The target is a DUF4154 domain-containing protein from Simiduia, and the sequence shown may be only one domain of it. The site combines a largely hydrophobic helical surface with neighbouring strands and loops, and has charged residues around it.

Target sequence: MKNACRSMLLGVALLSSLASAKPLPAALNSVLLLKLLAFEASVSQQQAVHILVVNDDALADALTKKIGSPIGAGKLAAVYRNRAPDNTKLHAIYINGEREPASLSTYAQSQHAVTVGNNLKQAHHGVALILYDDEGLPGISISMSPSKSLGLSWDPKVLEVSTLIY

Starting binder, an 83-residue minibinder: MELDELKDRFRRDLDRVLSGGNGGDAERVRRRLREVYARALEEAVARYADDFGPEESREFLRLIRFLREELVRYLARLEELQR

Folding the sequences together gives this model.
Amino acid sequence: MKNACRSMLLGVALLSSLASAKPLPAALNSVLLLKLLAFEASVSQQQAVHILVVNDDALADALTKKIGSPIGAGKLAAVYRNRAPDNTKLHAIYINGEREPASLSTYAQSQHAVTVGNNLKQAHHGVALILYDDEGLPGISISMSPSKSLGLSWDPKVLEVSTLIY
Amino acid sequence: MELDELKDRFRRDLDRVLSGGNGGDAERVRRRLREVYARALEEAVARYADDFGPEESREFLRLIRFLREELVRYLARLEELQR
């Protein structure tokens, strides 16, 4: 019963749930990201929004097709893959992976960029917005400590539809 | 307006699947519920993909949450029916 097969069979179902954490489909992910960024004050006030996408070509492709789409007062102006040109102001940095490397966290803070991820573990590594797949069910989590560290200000009505991580 | 009809149709489709599965394989019913959800999610994305007004964007975000919560509720009801 303790570590017995019957309890472990139920635990296997839970482990399967954990093992299925993966990026949202690119079409959904791009739409969610652009709509959510419009509700963050530093992004929503920009005339030209620049997004860096790290290690997710499908999302980068989907976002590139959406260049020109409205975001708050401005529009999506540029999408960069894996690295941005020197002296480029970034407004959001999307990271596909289990955690953000220390250099990306420092870079995002220097830019006051919204850090976005696809894995809930990233909430503990400086990622403020997490768009994740929970067994086919999209989730939206906003991590409050990274959001404060980055100087972000989320519209309260978006916070109401998000899972908040403290 | 149109949003309320999408929500109502989604519930009716879930109800239809749950009712039709009362003597069947629970895993097949669960799969069918998730298929109804996947189609509704795809429709929601398509409907709002190019509508970036702030109110329409809030509607989309609330709709995504609604679809998730309703599916979870129906999966829980299926589990109760299986005893």
């Amino acid at each position: 019963m303790k570590n017995a097969c019957r309890s472990m069979l139920l635990g296997v179902a839970l482990l399967s749930s954990l093992a299925s954490a993966k990026p949202l489909p690119a079409a959904l992910n791009s739409v969610l990201l652009l709509k959510l960024l419009a509700f963050e004050a530093s992004v929503s006030q920009q005339q030209a929004v620049h997004i860096l996408v790290v290690n997710d070509d499908a999302l980068a492709d989907a976002l590139t097709k959406k260049i020109g789409s409205p975001i708050g007062a401005g529009k999506l102006a540029a999408v960069y893959r894996n690295r941005a040109p020197d002296n480029t102001k970034l407004h959001a940095i999307y990271i596909n992976g289990e955690r953000e490397p220390a250099s990306l966290s420092t870079y995002a803070q220097s830019q006051h960029a919204v850090t976005v991820g696809n894995n809930l573990k990233q909430a503990h590594h400086g990622v403020a917005l997490i768009l994740y797949d929970d067994e086919g069910l999209p989730g939206i989590s906003i991590s409050m400590s990274p959001s404060k560290s980055l100087g972000l200000s989320w519209d309260p009505k978006v916070l109401e539809v998000s899972t908040l991580i403290y | 307006m149109e949003l309320d009809e999408l929500k109502d149709r989604f519930r009716r489709d879930l109800d239809r699947v749950l009712s039709g599965g009362n003597g069947g394989d629970a895993e097949r019913v669960r799969r069918r519920l998730r298929e109804v959800y996947a189609r509704a999610l795809e429709e929601a994305v398509a409907r709002y993909a190019d509508d970036f007004g702030p109110e329409e964007s809030r509607e989309f975000l609330r709709l995504i949450r609604f679809l998730r919560e309703e599916l979870v509720r129906y999966l829980a009801r299926l589990e109760e029916l299986q005893r």

All structures and outcomes described here are computational predictions, untested by experiment. The binder meets the site through its second and third helices and the loop between them. Each design changes the template, the best binder so far, and is compared with it. The starting binder is the first template.

When Leu71Trp is introduced, the predicted complex is weaker. Leu71, in helix 3, only grazes target Leu137. Tryptophan lies more fully against it, but the binder moves on the target, perhaps to accommodate the large ring.

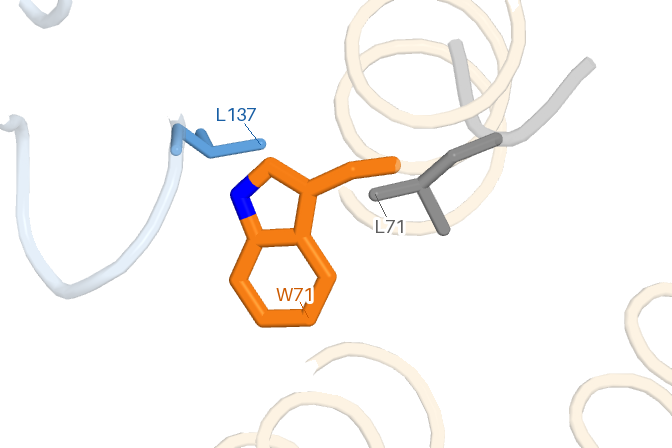
Leu71Trp beside target Leu137, with the old side chain in gray, the new one in orange and target residues in blue. Only one of the repeated predictions is pictured each time, with dashes for its possible hydrogen bonds; the text goes by what most predictions agree on, which may be fewer bonds.

The Tyr37Trp variant is predicted to bind less tightly than the template. Both rings rest against target Leu137 and Pro138 from helix 2, but with tryptophan the binder is displaced and its Arg58 approaches the like charge of target Lys157. The extra bulk probably fits poorly.

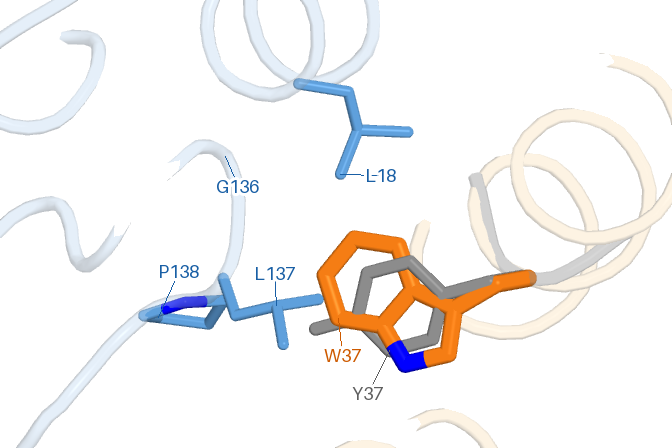
Tyr37Trp with target Leu18, Gly136, Leu137 and Pro138, the old binder overlaid on the new pose.

With Arg34Gly + Val45Thr included, the binder is expected to track the template closely. Glycine gives up a hydrogen bond to the backbone of target Glu135, while threonine keeps the contact with target Leu28 and adds Val31. The binder settles differently, its Arg68 bonding to the backbone of target Pro138, so losses and gains may cancel.

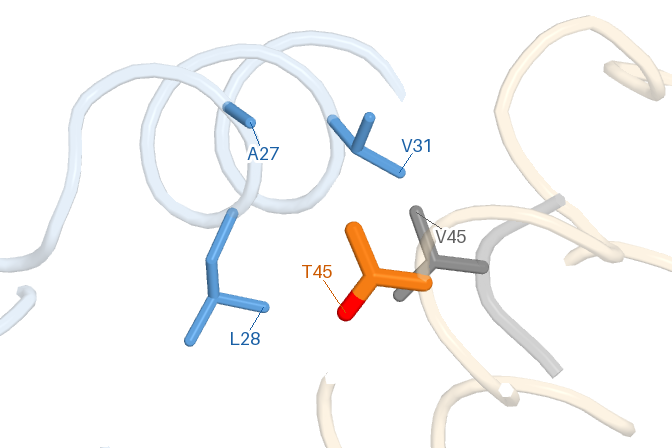
Val45Thr with target Ala27, Leu28 and Val31.

When Leu61Asp is introduced, the modelled complex is far weaker. Leu61, in helix 3, sits against target Leu36 and Phe39. Aspartate instead forms a salt bridge with target Lys35 in a different binding arrangement, which suggests that this greasy surface rejects a charge.

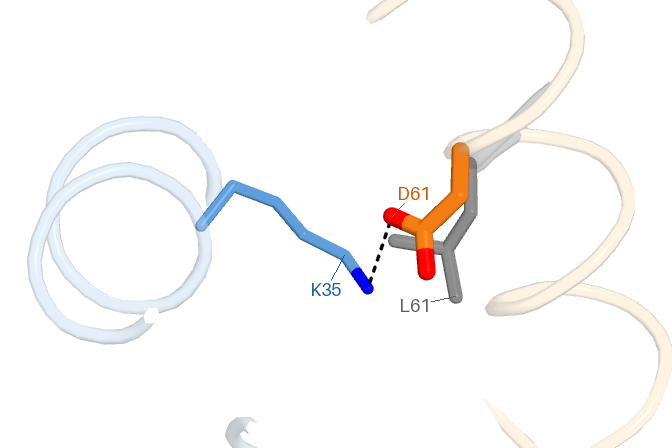
Leu61Asp with target Lys35, the old binder superposed on the new pose.

The Leu41Met variant is predicted to bind far less tightly. Either residue contacts target Pro138 from helix 2, but methionine repositions the binder. Despite new contacts elsewhere, binder Ser57, Phe60 and Leu61 lose target Lys35, Val31 and Leu36, respectively. Leucine's branched shape may be needed to seat the helices.

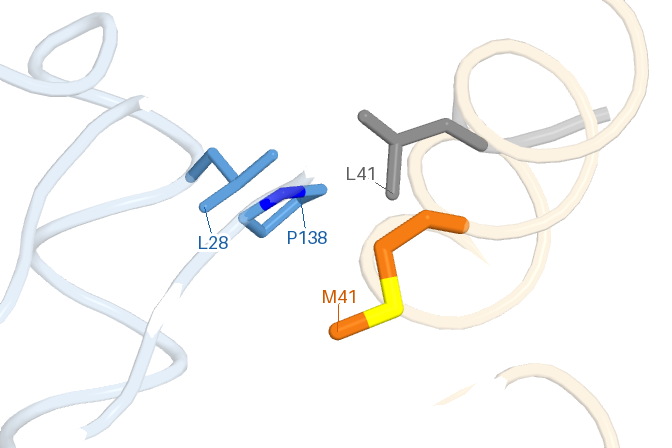
Leu41Met with target Leu28 and Pro138.

With Tyr37Asn, the binder is expected to match the template. Asparagine only brushes target Gly136 and Pro138, giving up the ring's close contact with Leu137 and Pro138, while binder Arg62 reaches target Val161. An aromatic residue seems unnecessary here.

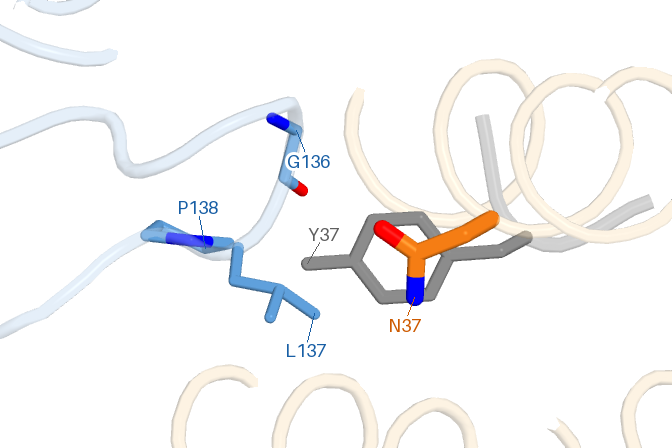
Tyr37Asn with target Gly136, Leu137 and Pro138.

When Asp50Arg is introduced, the computed complex is weaker. This loop position trades a glancing contact with target Lys66 for equally faint ones with Ser69 and Pro70. The binder moves, and its Phe52 leaves target Pro70 for Val31 and Lys66. Reversing the charge near a lysine may contribute.

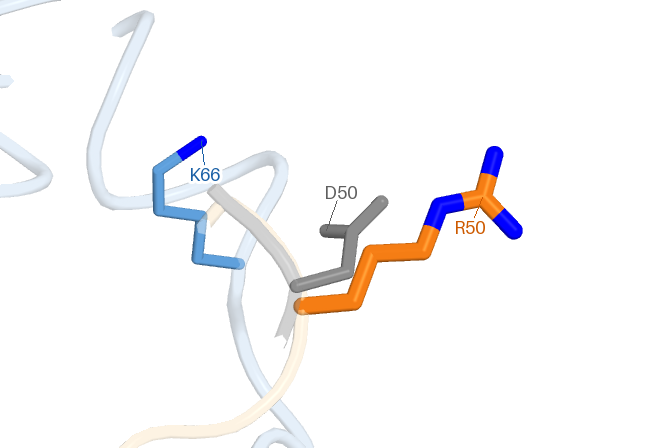
Asp50Arg with target Lys66.

The Arg65Gly variant is predicted to bind far less tightly. Arg65 lies against target Val161, whereas glycine makes no lasting contact and the binder slips. Glycine may also destabilize helix 3.

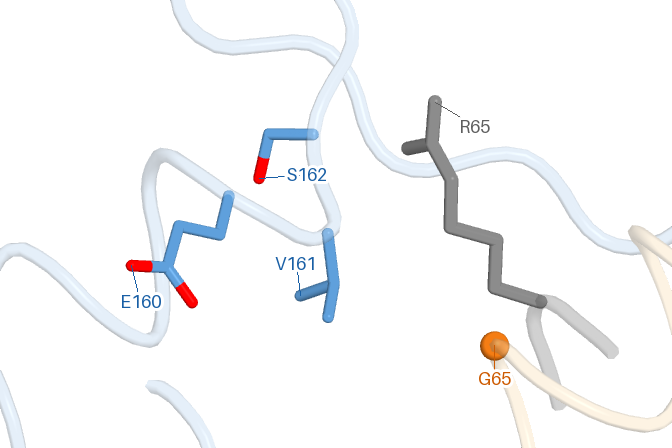
Arg65Gly with target Glu160, Val161 and Ser162.

With Leu61Ala, the binder is expected to fall far short of the template. Alanine touches target Val161 instead of Leu36 and Phe39, and as the binder moves, its Leu41 loses target Pro138. Being nonpolar is apparently insufficient without the size to fill this space.

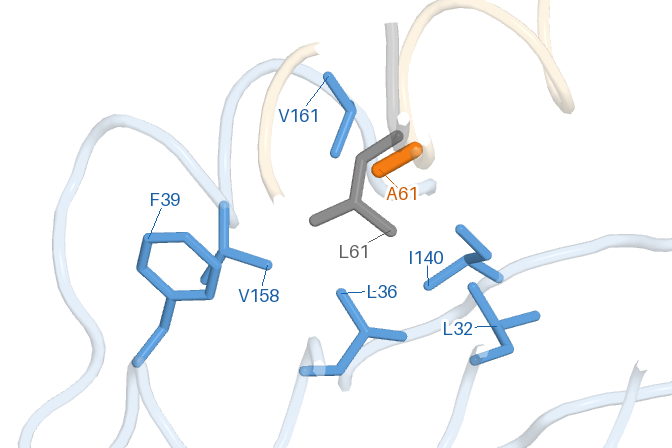
Leu61Ala among target Leu32, Leu36, Phe39, Ile140, Val158 and Val161.

When Arg58Met + Arg65Lys is introduced, the predicted complex is tighter, and this design becomes the template. Both positions lie in helix 3, and the binder adjusts its placement. Methionine keeps the contacts with target Phe39 and Lys157 while removing a positive charge beside that lysine. Lys65 still covers target Val161 and adds a hydrogen bond to the backbone of target Glu160. Either change could account for the gain.

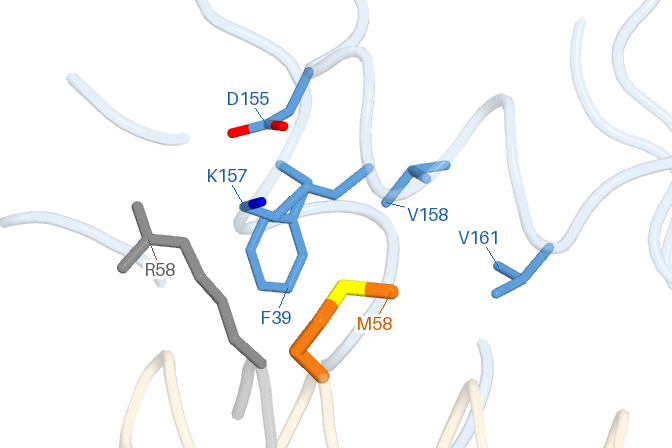
Arg58Met with target Phe39, Asp155, Lys157, Val158 and Val161.

The Pro54Gln + Leu75Ile variant is predicted to bind about as tightly as the new template. Glutamine meets target Phe39 more fully than proline does, and position 75 stays off the interface. Binder Ala49 takes over Tyr48's backbone hydrogen bond to target Lys35, and contacts form with target Val31 as binder Val45 leaves target Leu28, apparently an even exchange.

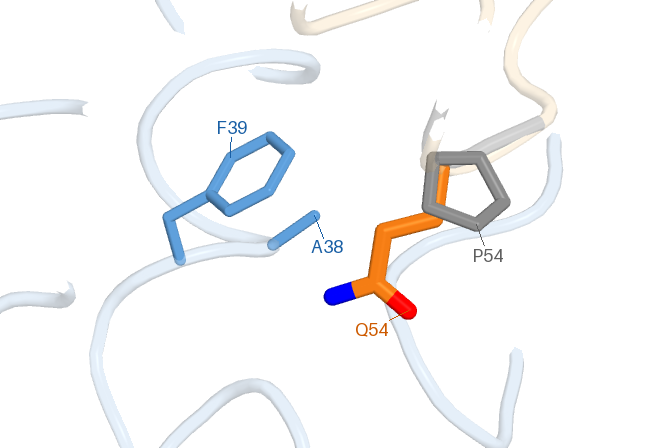
Pro54Gln with target Ala38 and Phe39.

With Leu61Lys, the binder is expected to perform far worse than the template. No reliable bound arrangement emerges, so the new contacts are unknown. As with aspartate, a charge probably cannot replace leucine against target Leu36 and Phe39.

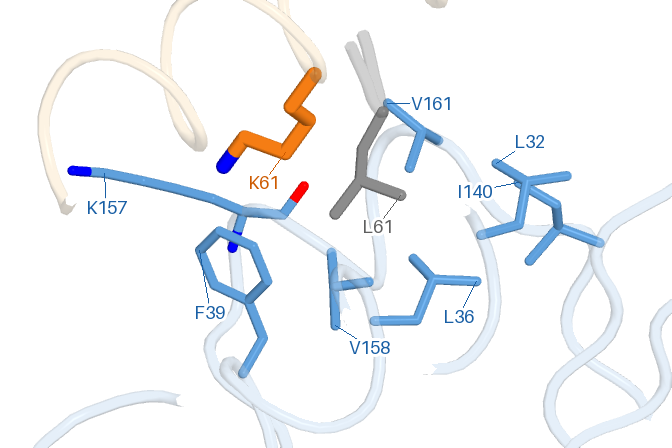
Leu61Lys among target Leu32, Leu36, Phe39, Ile140, Lys157, Val158 and Val161.

When Asp51Phe is introduced, the modelled complex is essentially no different in strength. This loop residue bonds to target Lys35 through its backbone, which probably explains why the side chain matters little. Binder Pro54 gains contact with target Phe39, while binder Phe52 loses target Lys35.

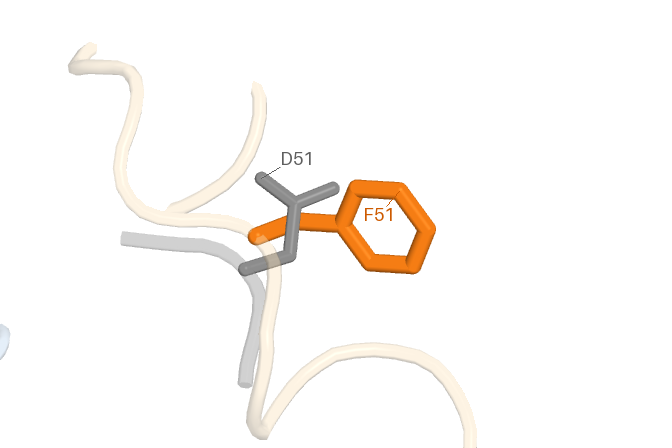
Asp51Phe, with no target residue near enough to be drawn.

The Asp51Glu + Arg62Glu variant is predicted to bind about as tightly as the template. Position 51 keeps its backbone bond. Arg62 in helix 3 only skims target Lys157, Glu160 and Val161, whereas Glu62 forms a salt bridge with Lys157. Binder Met58 gains target Val158, but binder Phe52 loses target Leu34 and Lys35, which may offset any benefit.

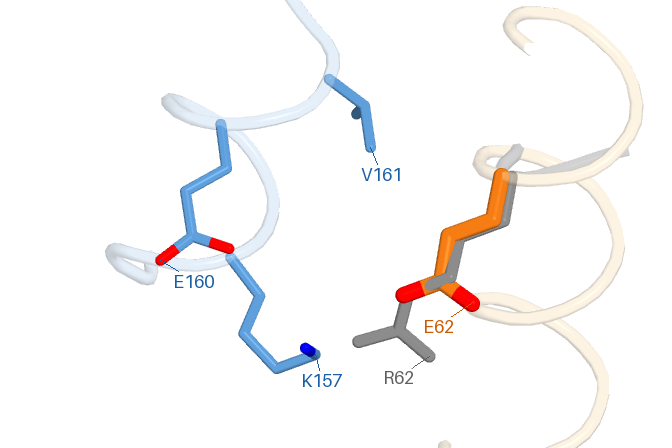
Arg62Glu with target Lys157, Glu160 and Val161.

With Ala38Arg, the binder is expected to stay level with the template. Neither residue engages the target from this helix 2 position. Contacts elsewhere are reshuffled, with the backbone bond to target Lys35 again passing from binder Tyr48 to Ala49.

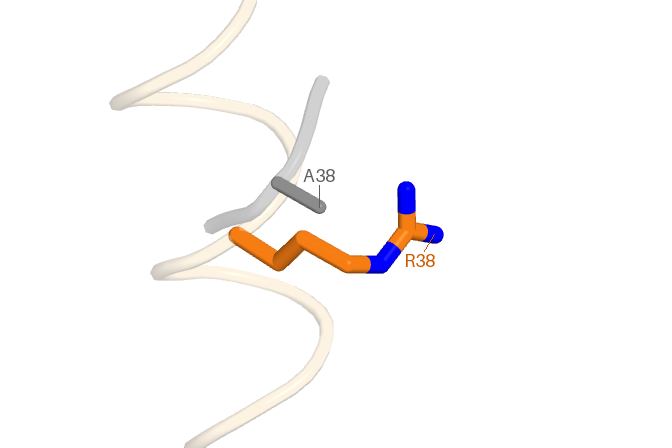
Ala38Arg, with no target residue within drawing range.

When Leu75Gln is introduced, the computed binding is about the same. Like leucine and isoleucine, glutamine makes no persistent target contact here, so this part of helix 3 appears tolerant.

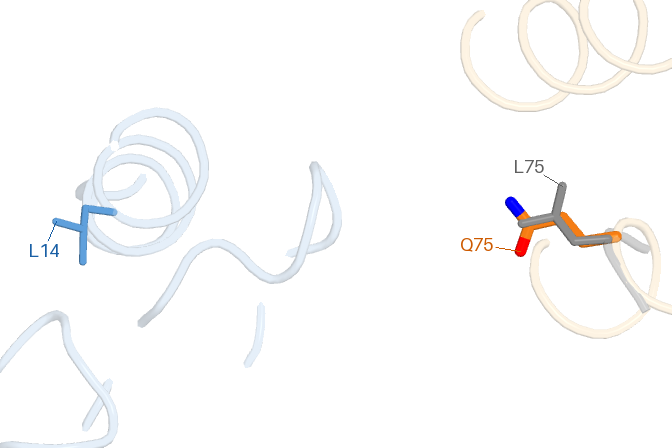
Leu75Gln with target Leu14.

The Tyr37Leu variant is predicted to bind more tightly and becomes the template. Leucine keeps the contact with target Leu137 but releases Pro138, which binder Ile64 and Arg68 now meet, and binder Arg34 gains a salt bridge with target Glu135. A mid-sized hydrophobic residue plausibly leaves room that tyrosine and tryptophan do not, while supplying nonpolar contact that asparagine lacks.

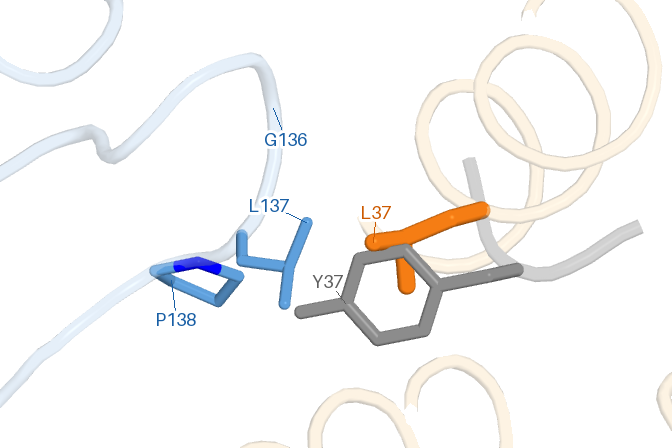
Tyr37Leu with target Gly136, Leu137 and Pro138.

With Glu35Ala + Ser57Asn, the binder is expected to keep pace with the template. Binder position 35 remains out of contact. Asn57, in helix 3, retains serine's contacts with target Lys35 and Phe39 and adds a hydrogen bond to the lysine, possibly little better than one made to water.

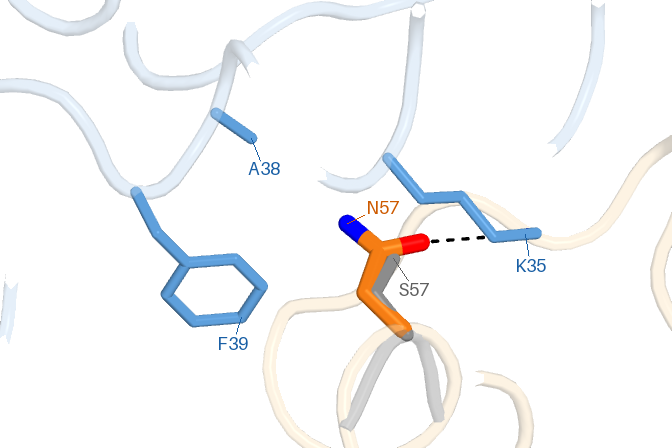
Ser57Asn with target Lys35, Ala38 and Phe39.

The best design overall carries Tyr37Leu + Arg58Met + Arg65Lys. It is predicted to bind far better than the starting binder, with a confidently modelled interface.

Final sequence: MELDELKDRFRRDLDRVLSGGNGGDAERVRRRLREVLARALEEAVARYADDFGPEESMEFLRLIKFLREELVRYLARLEELQR

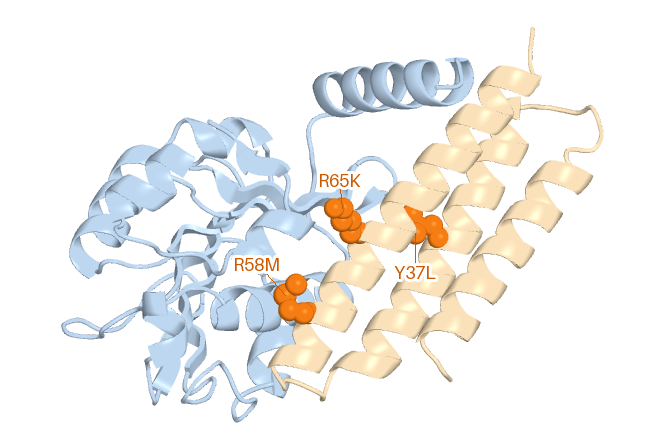
The final complex, with the target in pale blue, the binder in pale orange and the side chains that differ from the start as orange spheres.

For this target, the predictions favor well-fitted hydrophobic side chains at the heart of the interface. These are binder Leu61 against target Leu36, Leu41 against target Leu28 and Pro138, and Leu37 against target Leu137. Binder Phe60 also covers target Val31, Leu32 and Lys35, although no design tests its importance.

At the edge, the predictions favor binder Met58 beside target Phe39 and Lys157, together with Lys65, whose long chain covers target Val161 and bonds to the backbone of Glu160. Binder Arg34 and Arg68 add polar contacts along target Glu135 to Pro138, and the backbones of binder Tyr48 and Asp51 hold target Lys35. Binder positions 35, 38, 51 and 75 tolerate the changes tried.

The predictions argue against a charged or very small residue at binder position 61, methionine at 41, glycine at 65, arginine at 50, and tryptophan at 37 or 71. An added hydrogen bond or salt bridge does not guarantee a predicted gain, and is not expected to make up for lost hydrophobic packing at position 61.